The site on this target, a nuclear transport factor 2 family protein from Alphaproteobacteria, poses a problem of mixed chemistry. Leucines and other nonpolar residues lie among aspartates and histidines, on a surface built from helices and loops. Covering nonpolar groups is generally favorable, but covering their polar neighbors strips away water, and a binder has to balance the two.

The target sequence is: MLETRDIVDIQQLEAFCHHAVDHEDQSLLHLAFTEDARFDGRLCGGPLCEGLDAIIDFFALGKPPHPPAHHMTNCWVYEDGDTVRVKMKWMVPDPESGRMYGGVNDDIVVRTEDGWRIQERIATAKYPGMLGGGEATAEG

The starting design, a minibinder of 74 residues, is: SEGDVPGETPEETEARYQQNLELLKQYTAALKKTLADIANGVEDEGFTREINEAMAAWLKRRIARLKRIIKAMQ

Co-folded model of the target and the binder:
Amino acid sequence: MLETRDIVDIQQLEAFCHHAVDHEDQSLLHLAFTEDARFDGRLCGGPLCEGLDAIIDFFALGKPPHPPAHHMTNCWVYEDGDTVRVKMKWMVPDPESGRMYGGVNDDIVVRTEDGWRIQERIATAKYPGMLGGGEATAEG
Amino acid sequence: SEGDVPGETPEETEARYQQNLELLKQYTAALKKTLADIANGVEDEGFTREINEAMAAWLKRRIARLKRIIKAMQ
């Protein structure tokens, strides 16, 4: 069963992860994901990444020097049997047009000896093509 | 092996090779900056010495593996 401290720590992990995705050096993501983590970006137009190295490589290859500014909201931590899940929304403004792109992450998180880490993330694009921001470019 | 992906076309292999070269370039630059930050005591954006040392360690291991993969693909 999750304690209140666990929920806070998991929400901090999720916020940190979105800062790490936007950071110039994505090796920082090794502090957010497990070694065997899966990132499934196929519902965002991205790949399935299996393992921490593939996840970091994906973000490193796809990032220009001016990464999108991810804004995470509606972070909902809940238990599904013995599994701890997190659902949140992410939004990214296009700095040229001001259009918002966005979607949802569905995460599985696990306790490790170094704290909480993301073991699985499924990213789903929700705002493709709308109001001039409809090109699902980096997100899908 | 680290250089092999079953079912990959020659075009896909070439693309992956170029991606690995780009990753090696990026991670080498990141390691250089991280080591300089450690040496100069720089802790920008809450990047403590401990965090920077962990990043450098990961980068060193990843760079070494990338070099092996790139060589195996040649």

The binder meets the site with helix 1, helix 2 and the loop between them. All structures here are computed, and each mutation's effect is inferred from the predicted interface rather than measured. Every design is made from, and compared with, the best one so far, called the incumbent.

## Design 1: A54Q

A54Q is predicted to weaken binding to the target greatly. Binder Ala54, on helix 2, only grazes target His30, and with glutamine there the binder can no longer be placed with confidence. The longer side chain may not fit, though there are no reliable contacts to confirm this. The starting design remains the incumbent.

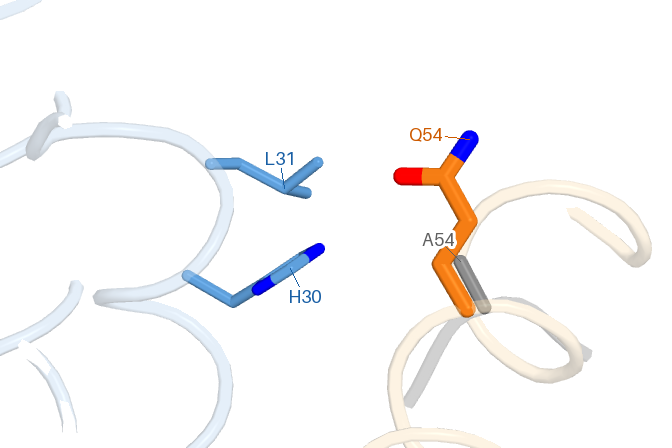
A54Q beside target His30 and Leu31, with the old side chain gray, the new one orange and target residues blue. Throughout, dashed lines are the polar contacts of just the one model drawn; the discussion ignores those that don't recur across predictions.

## Design 2: A30E

Following A30E, the binder is expected to hold the target much less tightly. Binder Ala30, on helix 1, lies just within reach of target Asp25, and the glutamate variant yields no dependable model of the complex. Repulsion between neighboring carboxylates is a plausible cause. Alanine stays.

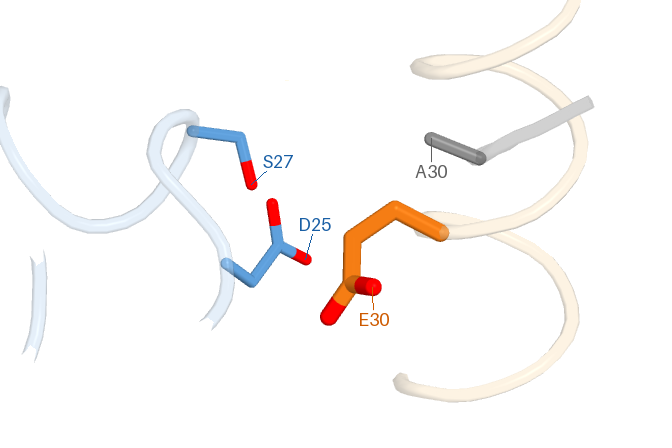
A30E with target Asp25 and Ser27.

## Design 3: M55N

Variant M55N has much higher predicted affinity than the incumbent. Binder Met55, on helix 2, rests against target Asp25 and Leu28. Asparagine keeps the leucine contact and forms hydrogen bonds with target Asp25, Ser27 and His30. An amide can both donate and accept hydrogen bonds, so it probably satisfies a polar patch that methionine merely covers.

Elsewhere, binder Ala30 settles against target Asp25, while binder Trp58 loses contact with target Asp53. M55N is carried forward.

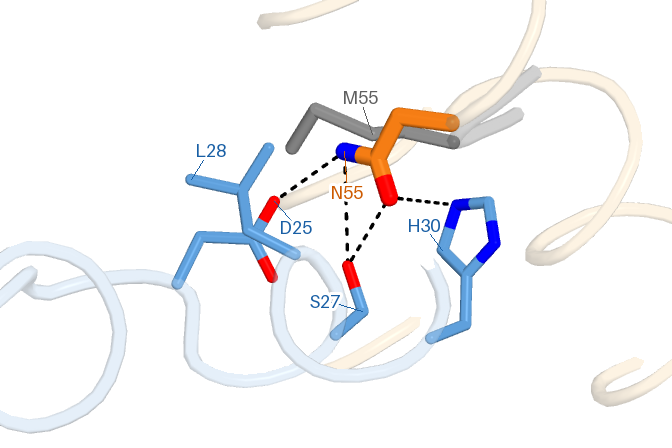
M55N among target Asp25, Ser27, Leu28 and His30.

## Design 4: Q19F

Q19F weakens predicted binding. Binder Gln19, on helix 1, lies against target Leu61, and phenylalanine reaches both that residue and target Gly62. However, binder Gln26 loses its hydrogen bond to the backbone of target Ala60. The bulky ring may disturb how the helix sits, a reminder to look beyond the mutated residue. The incumbent stands.

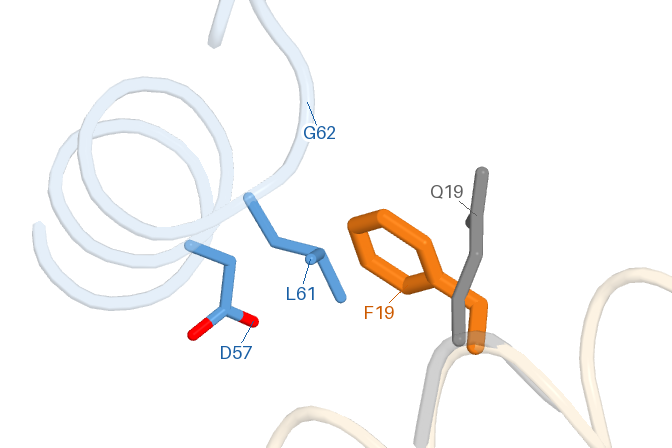
Q19F near target Asp57, Leu61 and Gly62.

## Design 5: Q26I

With Q26I, the binder is expected to bind more tightly. This helix 1 position gives up its hydrogen bond to the backbone of target Ala60 and instead nestles against target Ala60 and Leu61. Both have nonpolar side chains, and covering them with isoleucine is probably worth more than a hydrogen bond that water could also supply.

Binder Glu22 also gains a salt bridge to target Lys63, while binder Ala30 eases away from target Asp25. The incumbent now carries Q26I/M55N.

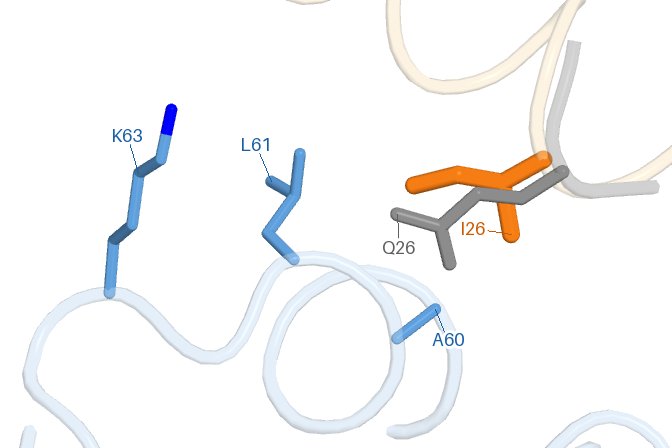
Q26I with target Ala60, Leu61 and Lys63.

## Design 6: Y27M

The computed affinity of variant Y27M is similar to the incumbent's. Binder Tyr27, on helix 1, leans on target Ile56 and Ala60 and hydrogen-bonds to the side chain and backbone of target Asp57. Methionine only brushes these residues.

Binder Ala30 regains target Asp25, and binder Asn55 trades its hydrogen bond with target His30 for packing there, while fitting less closely against target Ser27. The contacts do not clearly explain why the losses cost so little. Tyrosine is retained.

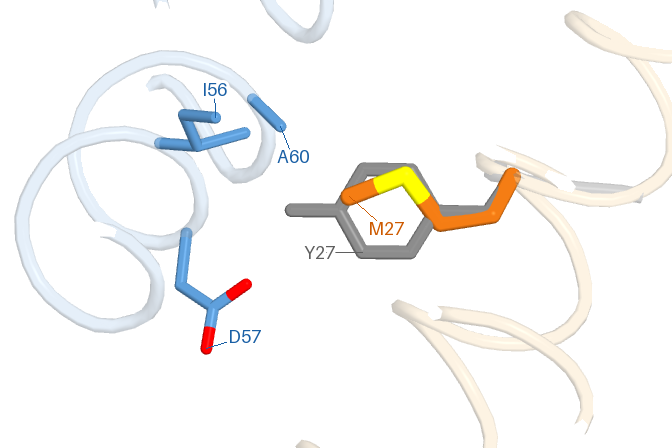
Y27M alongside target Ile56, Asp57 and Ala60.

## Design 7: L23N

L23N is predicted to weaken binding. Binder Leu23, on helix 1, covers target Asp57 and Leu61, whereas asparagine contacts target Asp53 and hydrogen-bonds to its backbone.

Its neighbors rearrange too. Binder Ile26 and Tyr27 pick up contacts, but the tyrosine loses its bond to the backbone of target Asp57, and binder Gln19 leaves target Leu61. Binder Glu22 loses its salt bridge and approaches the like charge of target Asp57. Leucine seems to keep this helix aligned, and it stays.

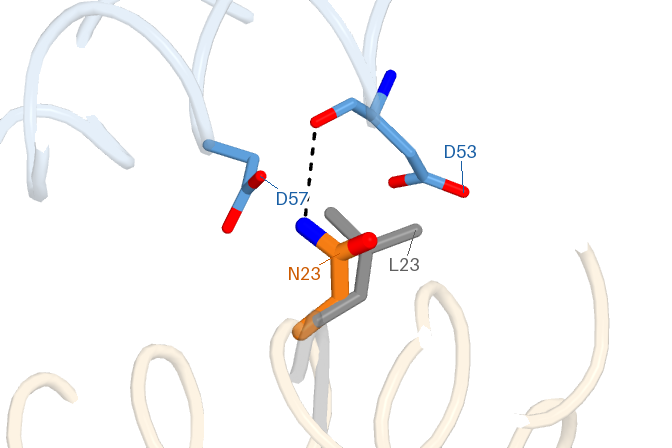
L23N with target Asp53 and Asp57, the old binder laid onto the new pose.

## Design 8: L59I

Following L59I, the binder is expected to bind about as tightly as the incumbent. Both isomers touch target Ser27 from helix 2, while the packing of binder Asn55 shifts from target Ser27 to His30. Moving the branch point of this nonpolar side chain appears to matter little. Leucine is kept.

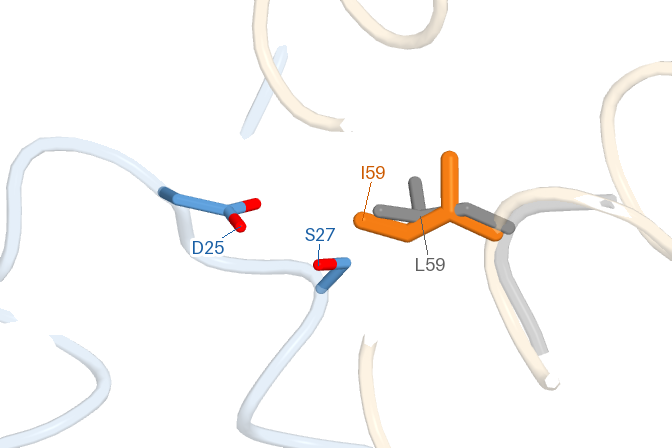
L59I near target Asp25 and Ser27.

## Design 9: Q19E/D44P

Variant Q19E/D44P has higher predicted affinity than the incumbent. On helix 1, binder Glu19 touches target Leu61 just as glutamine does. In the binder's loop, Asp44 has no lasting partner on the target, and proline makes only glancing contact with target His23.

The new contacts come mostly from other residues: binder Glu45 meets target His23, binder Phe47 reaches target His19, and binder Asn55 closes against target His30. Proline restricts the backbone and may hold the loop in a useful shape, but neither mutation is tested alone, so the credit cannot be divided. Both join the incumbent.

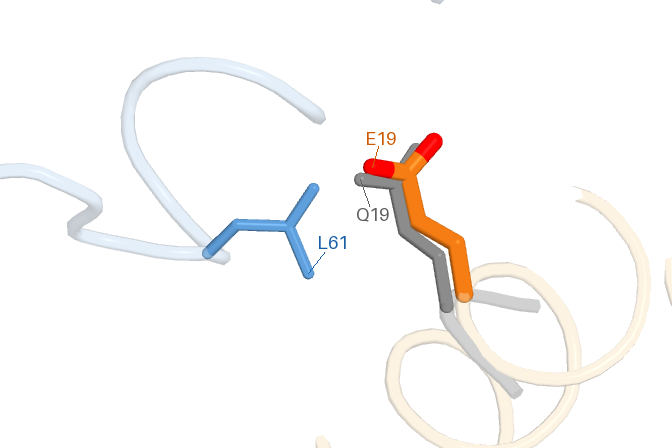
Q19E beside target Leu61.

## Design 10: F47N/W58M

F47N/W58M sharply weakens predicted binding. In the binder's loop, Phe47 spans target Phe16, His19, His23 and Leu28, while asparagine scarcely reaches target Asp25 and Leu28. On helix 2, binder Trp58 covers target Ser27, His30 and Ile56, of which methionine keeps only the histidine.

The binder shifts, parting its Ile26 from target Leu61 and loosening its Asn55 against target His30. Losing broad aromatic surfaces is the likely cause, though each ring's share is unknown. Neither mutation is kept.

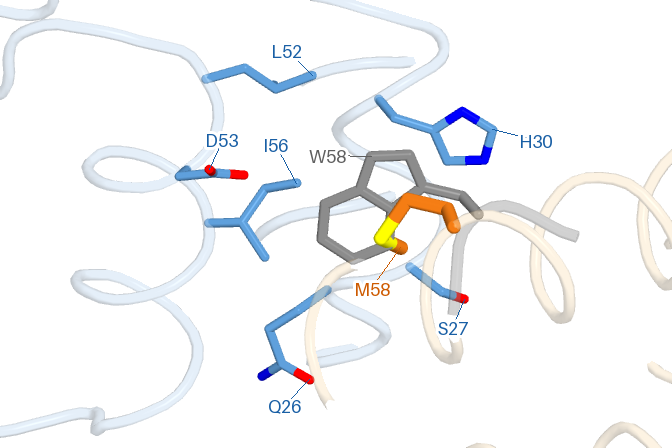
W58M with target Gln26, Ser27, His30, Leu52, Asp53 and Ile56.

## Design 11: R65K

With R65K, the binder is expected to hold the target about as tightly as before. Arginine and lysine each form a salt bridge from helix 2 to target Asp53, which suggests that this contact does not need arginine's particular geometry. The incumbent keeps Arg65.

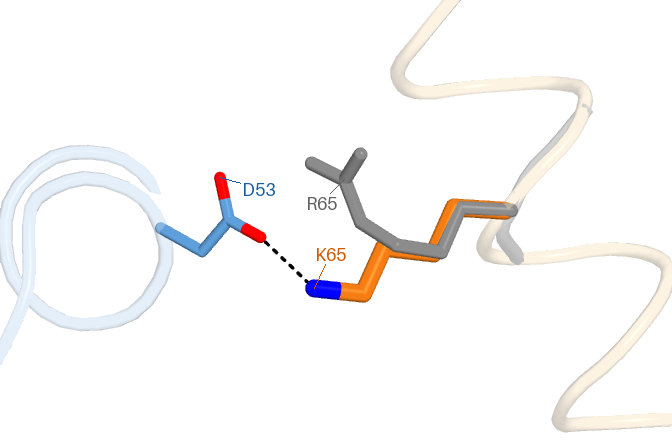
R65K beside target Asp53.

## Design 12: A54S

Variant A54S is close to the incumbent in modelled affinity. Binder Ala54 lightly touches target His30 and Leu31. Serine adds a hydrogen bond to that histidine, and binder Asn55 gains one to the backbone of target Leu28. These bonds may only repay the cost of displacing water. Read alongside A54Q, the result suggests that small size matters most here. Alanine remains.

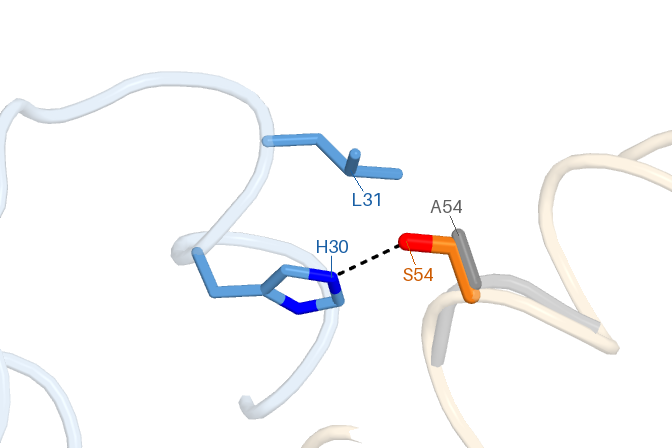
A54S with target His30 and Leu31.

## Design 13: Y27F

Y27F leaves predicted binding essentially unchanged. Removing the hydroxyl from binder Tyr27 removes its hydrogen bonds to target Asp57, while the ring still lies on target Ile56 and Ala60. As with Y27M, those bonds appear to contribute little overall. The mutation is not carried forward.

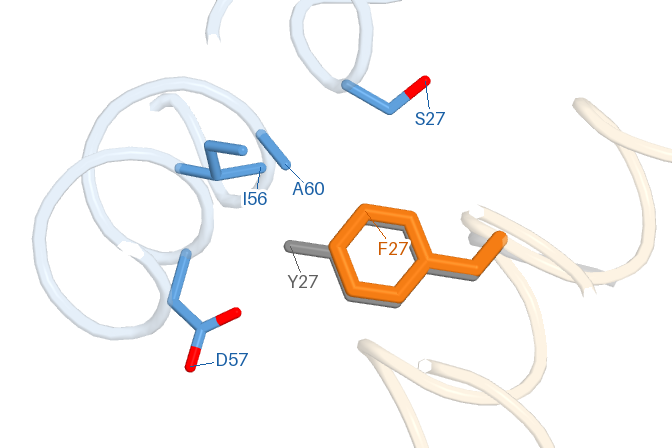
Y27F among target Ser27, Ile56, Asp57 and Ala60.

## Design 14: L59H

Following L59H, the binder is predicted to bind less tightly. Histidine preserves the contact that binder Leu59 makes with target Ser27 and adds hydrogen bonds to target Asp25 and Ser27, so the contacts alone do not explain the decline. One possibility is that binder Asn55 already serves these groups, leaving little reward for partly burying another polar side chain. Leucine stays.

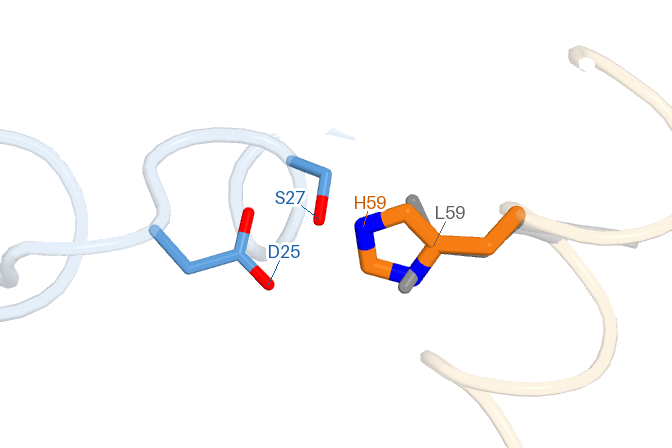
L59H next to target Asp25 and Ser27.

## Design 15: E45Y/F47L

Variant E45Y/F47L has far lower computed affinity than the incumbent. Binder Glu45 touches and hydrogen-bonds to target His23, whereas tyrosine finds no stable partner. Leucine in place of binder Phe47 keeps target Leu28 but loses target Phe16, His19 and His23.

Packing also loosens at binder Ile26 and Asn55. The loop's hold on the target's aromatic rings probably steadies the wider interface, although the two mutations cannot be judged separately. The incumbent is unchanged.

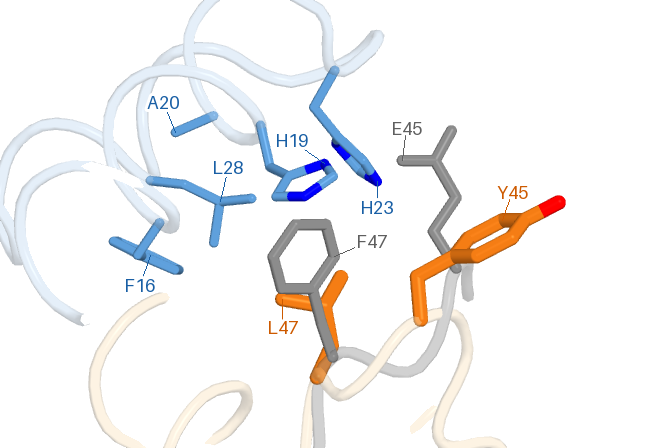
E45Y/F47L with target Phe16, His19, Ala20, His23 and Leu28.

## Design 16: I38L

I38L leaves modelled binding about where it is. Neither side chain at this helix 1 position makes sustained contact with the target, so a conservative exchange presumably has little to act on. The binder keeps Ile38.

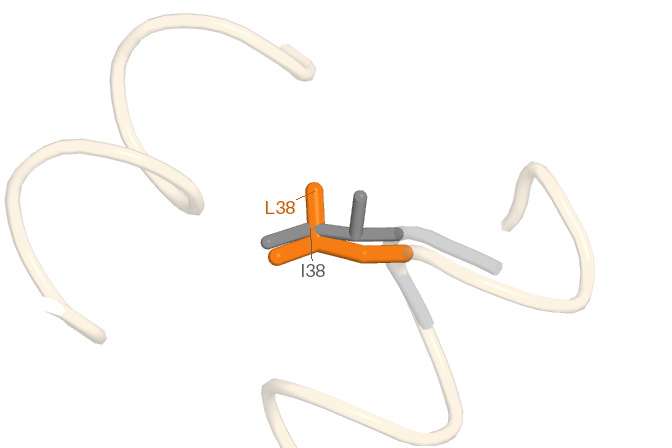
I38L, with no target residue close enough to be drawn.

## Design 17: E19A

With E19A, the binder is expected to bind about as tightly as the incumbent. Binder Glu19 rests on target Leu61, which alanine only skims. Neither the glutamate's charge nor its length seems necessary, which points indirectly to D44P as the source of the gain from Q19E/D44P. Glutamate is retained.

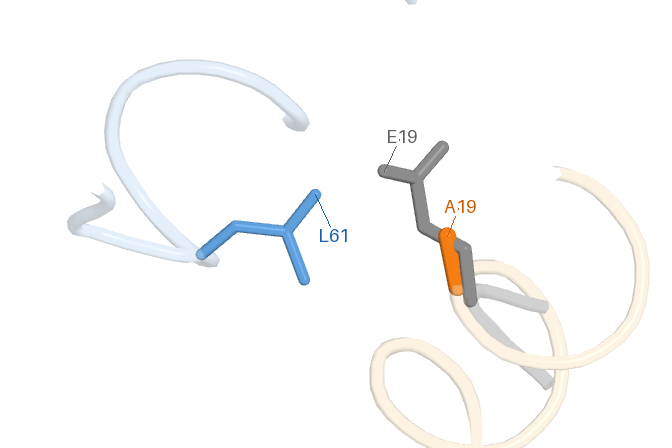
E19A near target Leu61.

## Design 18: R62E

Variant R62E falls far below the incumbent in predicted affinity. Binder Arg62, on helix 2, lies against target Asp53 and forms salt bridges with both Asp53 and Asp57 of the target. With glutamate, no trustworthy arrangement of the complex emerges. Reversing the charge probably turns attraction to this acidic pair into repulsion. Arginine stays.

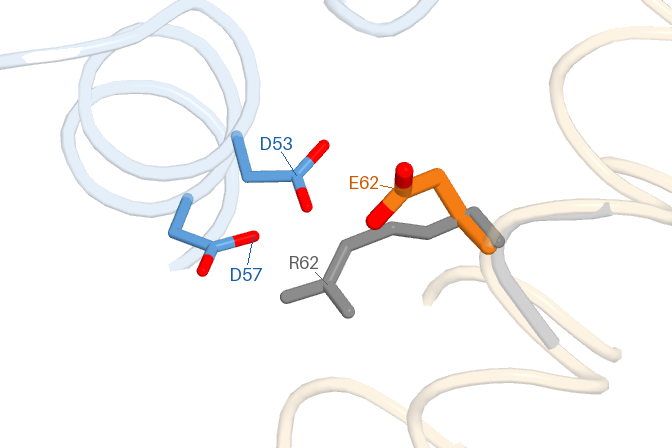
R62E with target Asp53 and Asp57, the variant laid onto the earlier design's pose.

## What the predictions favor

The best design of the series is design 9, which carries Q19E/Q26I/D44P/M55N. Its interface is modelled with confidence, and its predicted binding is much stronger than that of the starting design.

Its sequence is: SEGDVPGETPEETEARYQENLELLKIYTAALKKTLADIANGVEPEGFTREINEANAAWLKRRIARLKRIIKAMQ

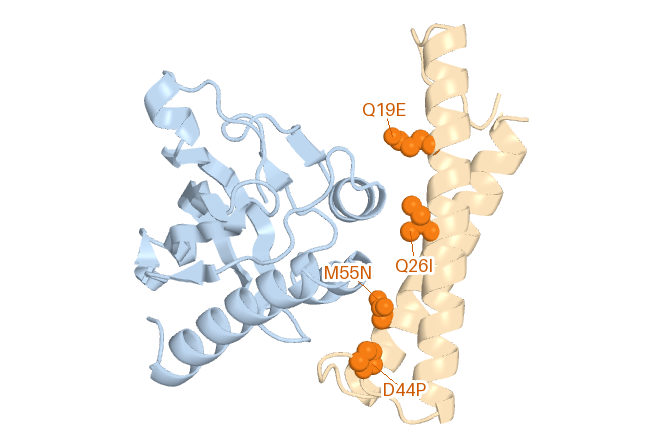
The whole final complex, with the target pale blue, the binder pale orange and the side chains that differ from the start as orange spheres.

The predictions favor a binder that matches this surface patch by patch. On helix 2, they favor asparagine at position 55 to hydrogen-bond with target Asp25, Ser27 and His30, and a positive residue at 62 facing target Asp53 and Asp57. Either arginine or lysine serves at binder position 65. On helix 1, they favor aliphatic side chains, Leu23 and Ile26, over the patch around target Ala60 and Leu61.

The binder's aromatic Phe47 and Trp58, and a loop containing Pro44 and Glu45, are also favored, though the evidence comes from paired mutations. Binder position 27 accepts tyrosine, phenylalanine or methionine, position 54 accepts alanine or serine, and position 59 accepts leucine or isoleucine.

The predictions argue against acidic residues at binder positions 30 and 62, near the target's aspartates. They also disfavor a bulky ring at 19, a long side chain at 54, and polar replacements for the leucines at 23 and 59. An added hydrogen bond is not enough by itself to raise predicted affinity, so each side chain is best judged by its fit to the patch and its effect on neighboring contacts.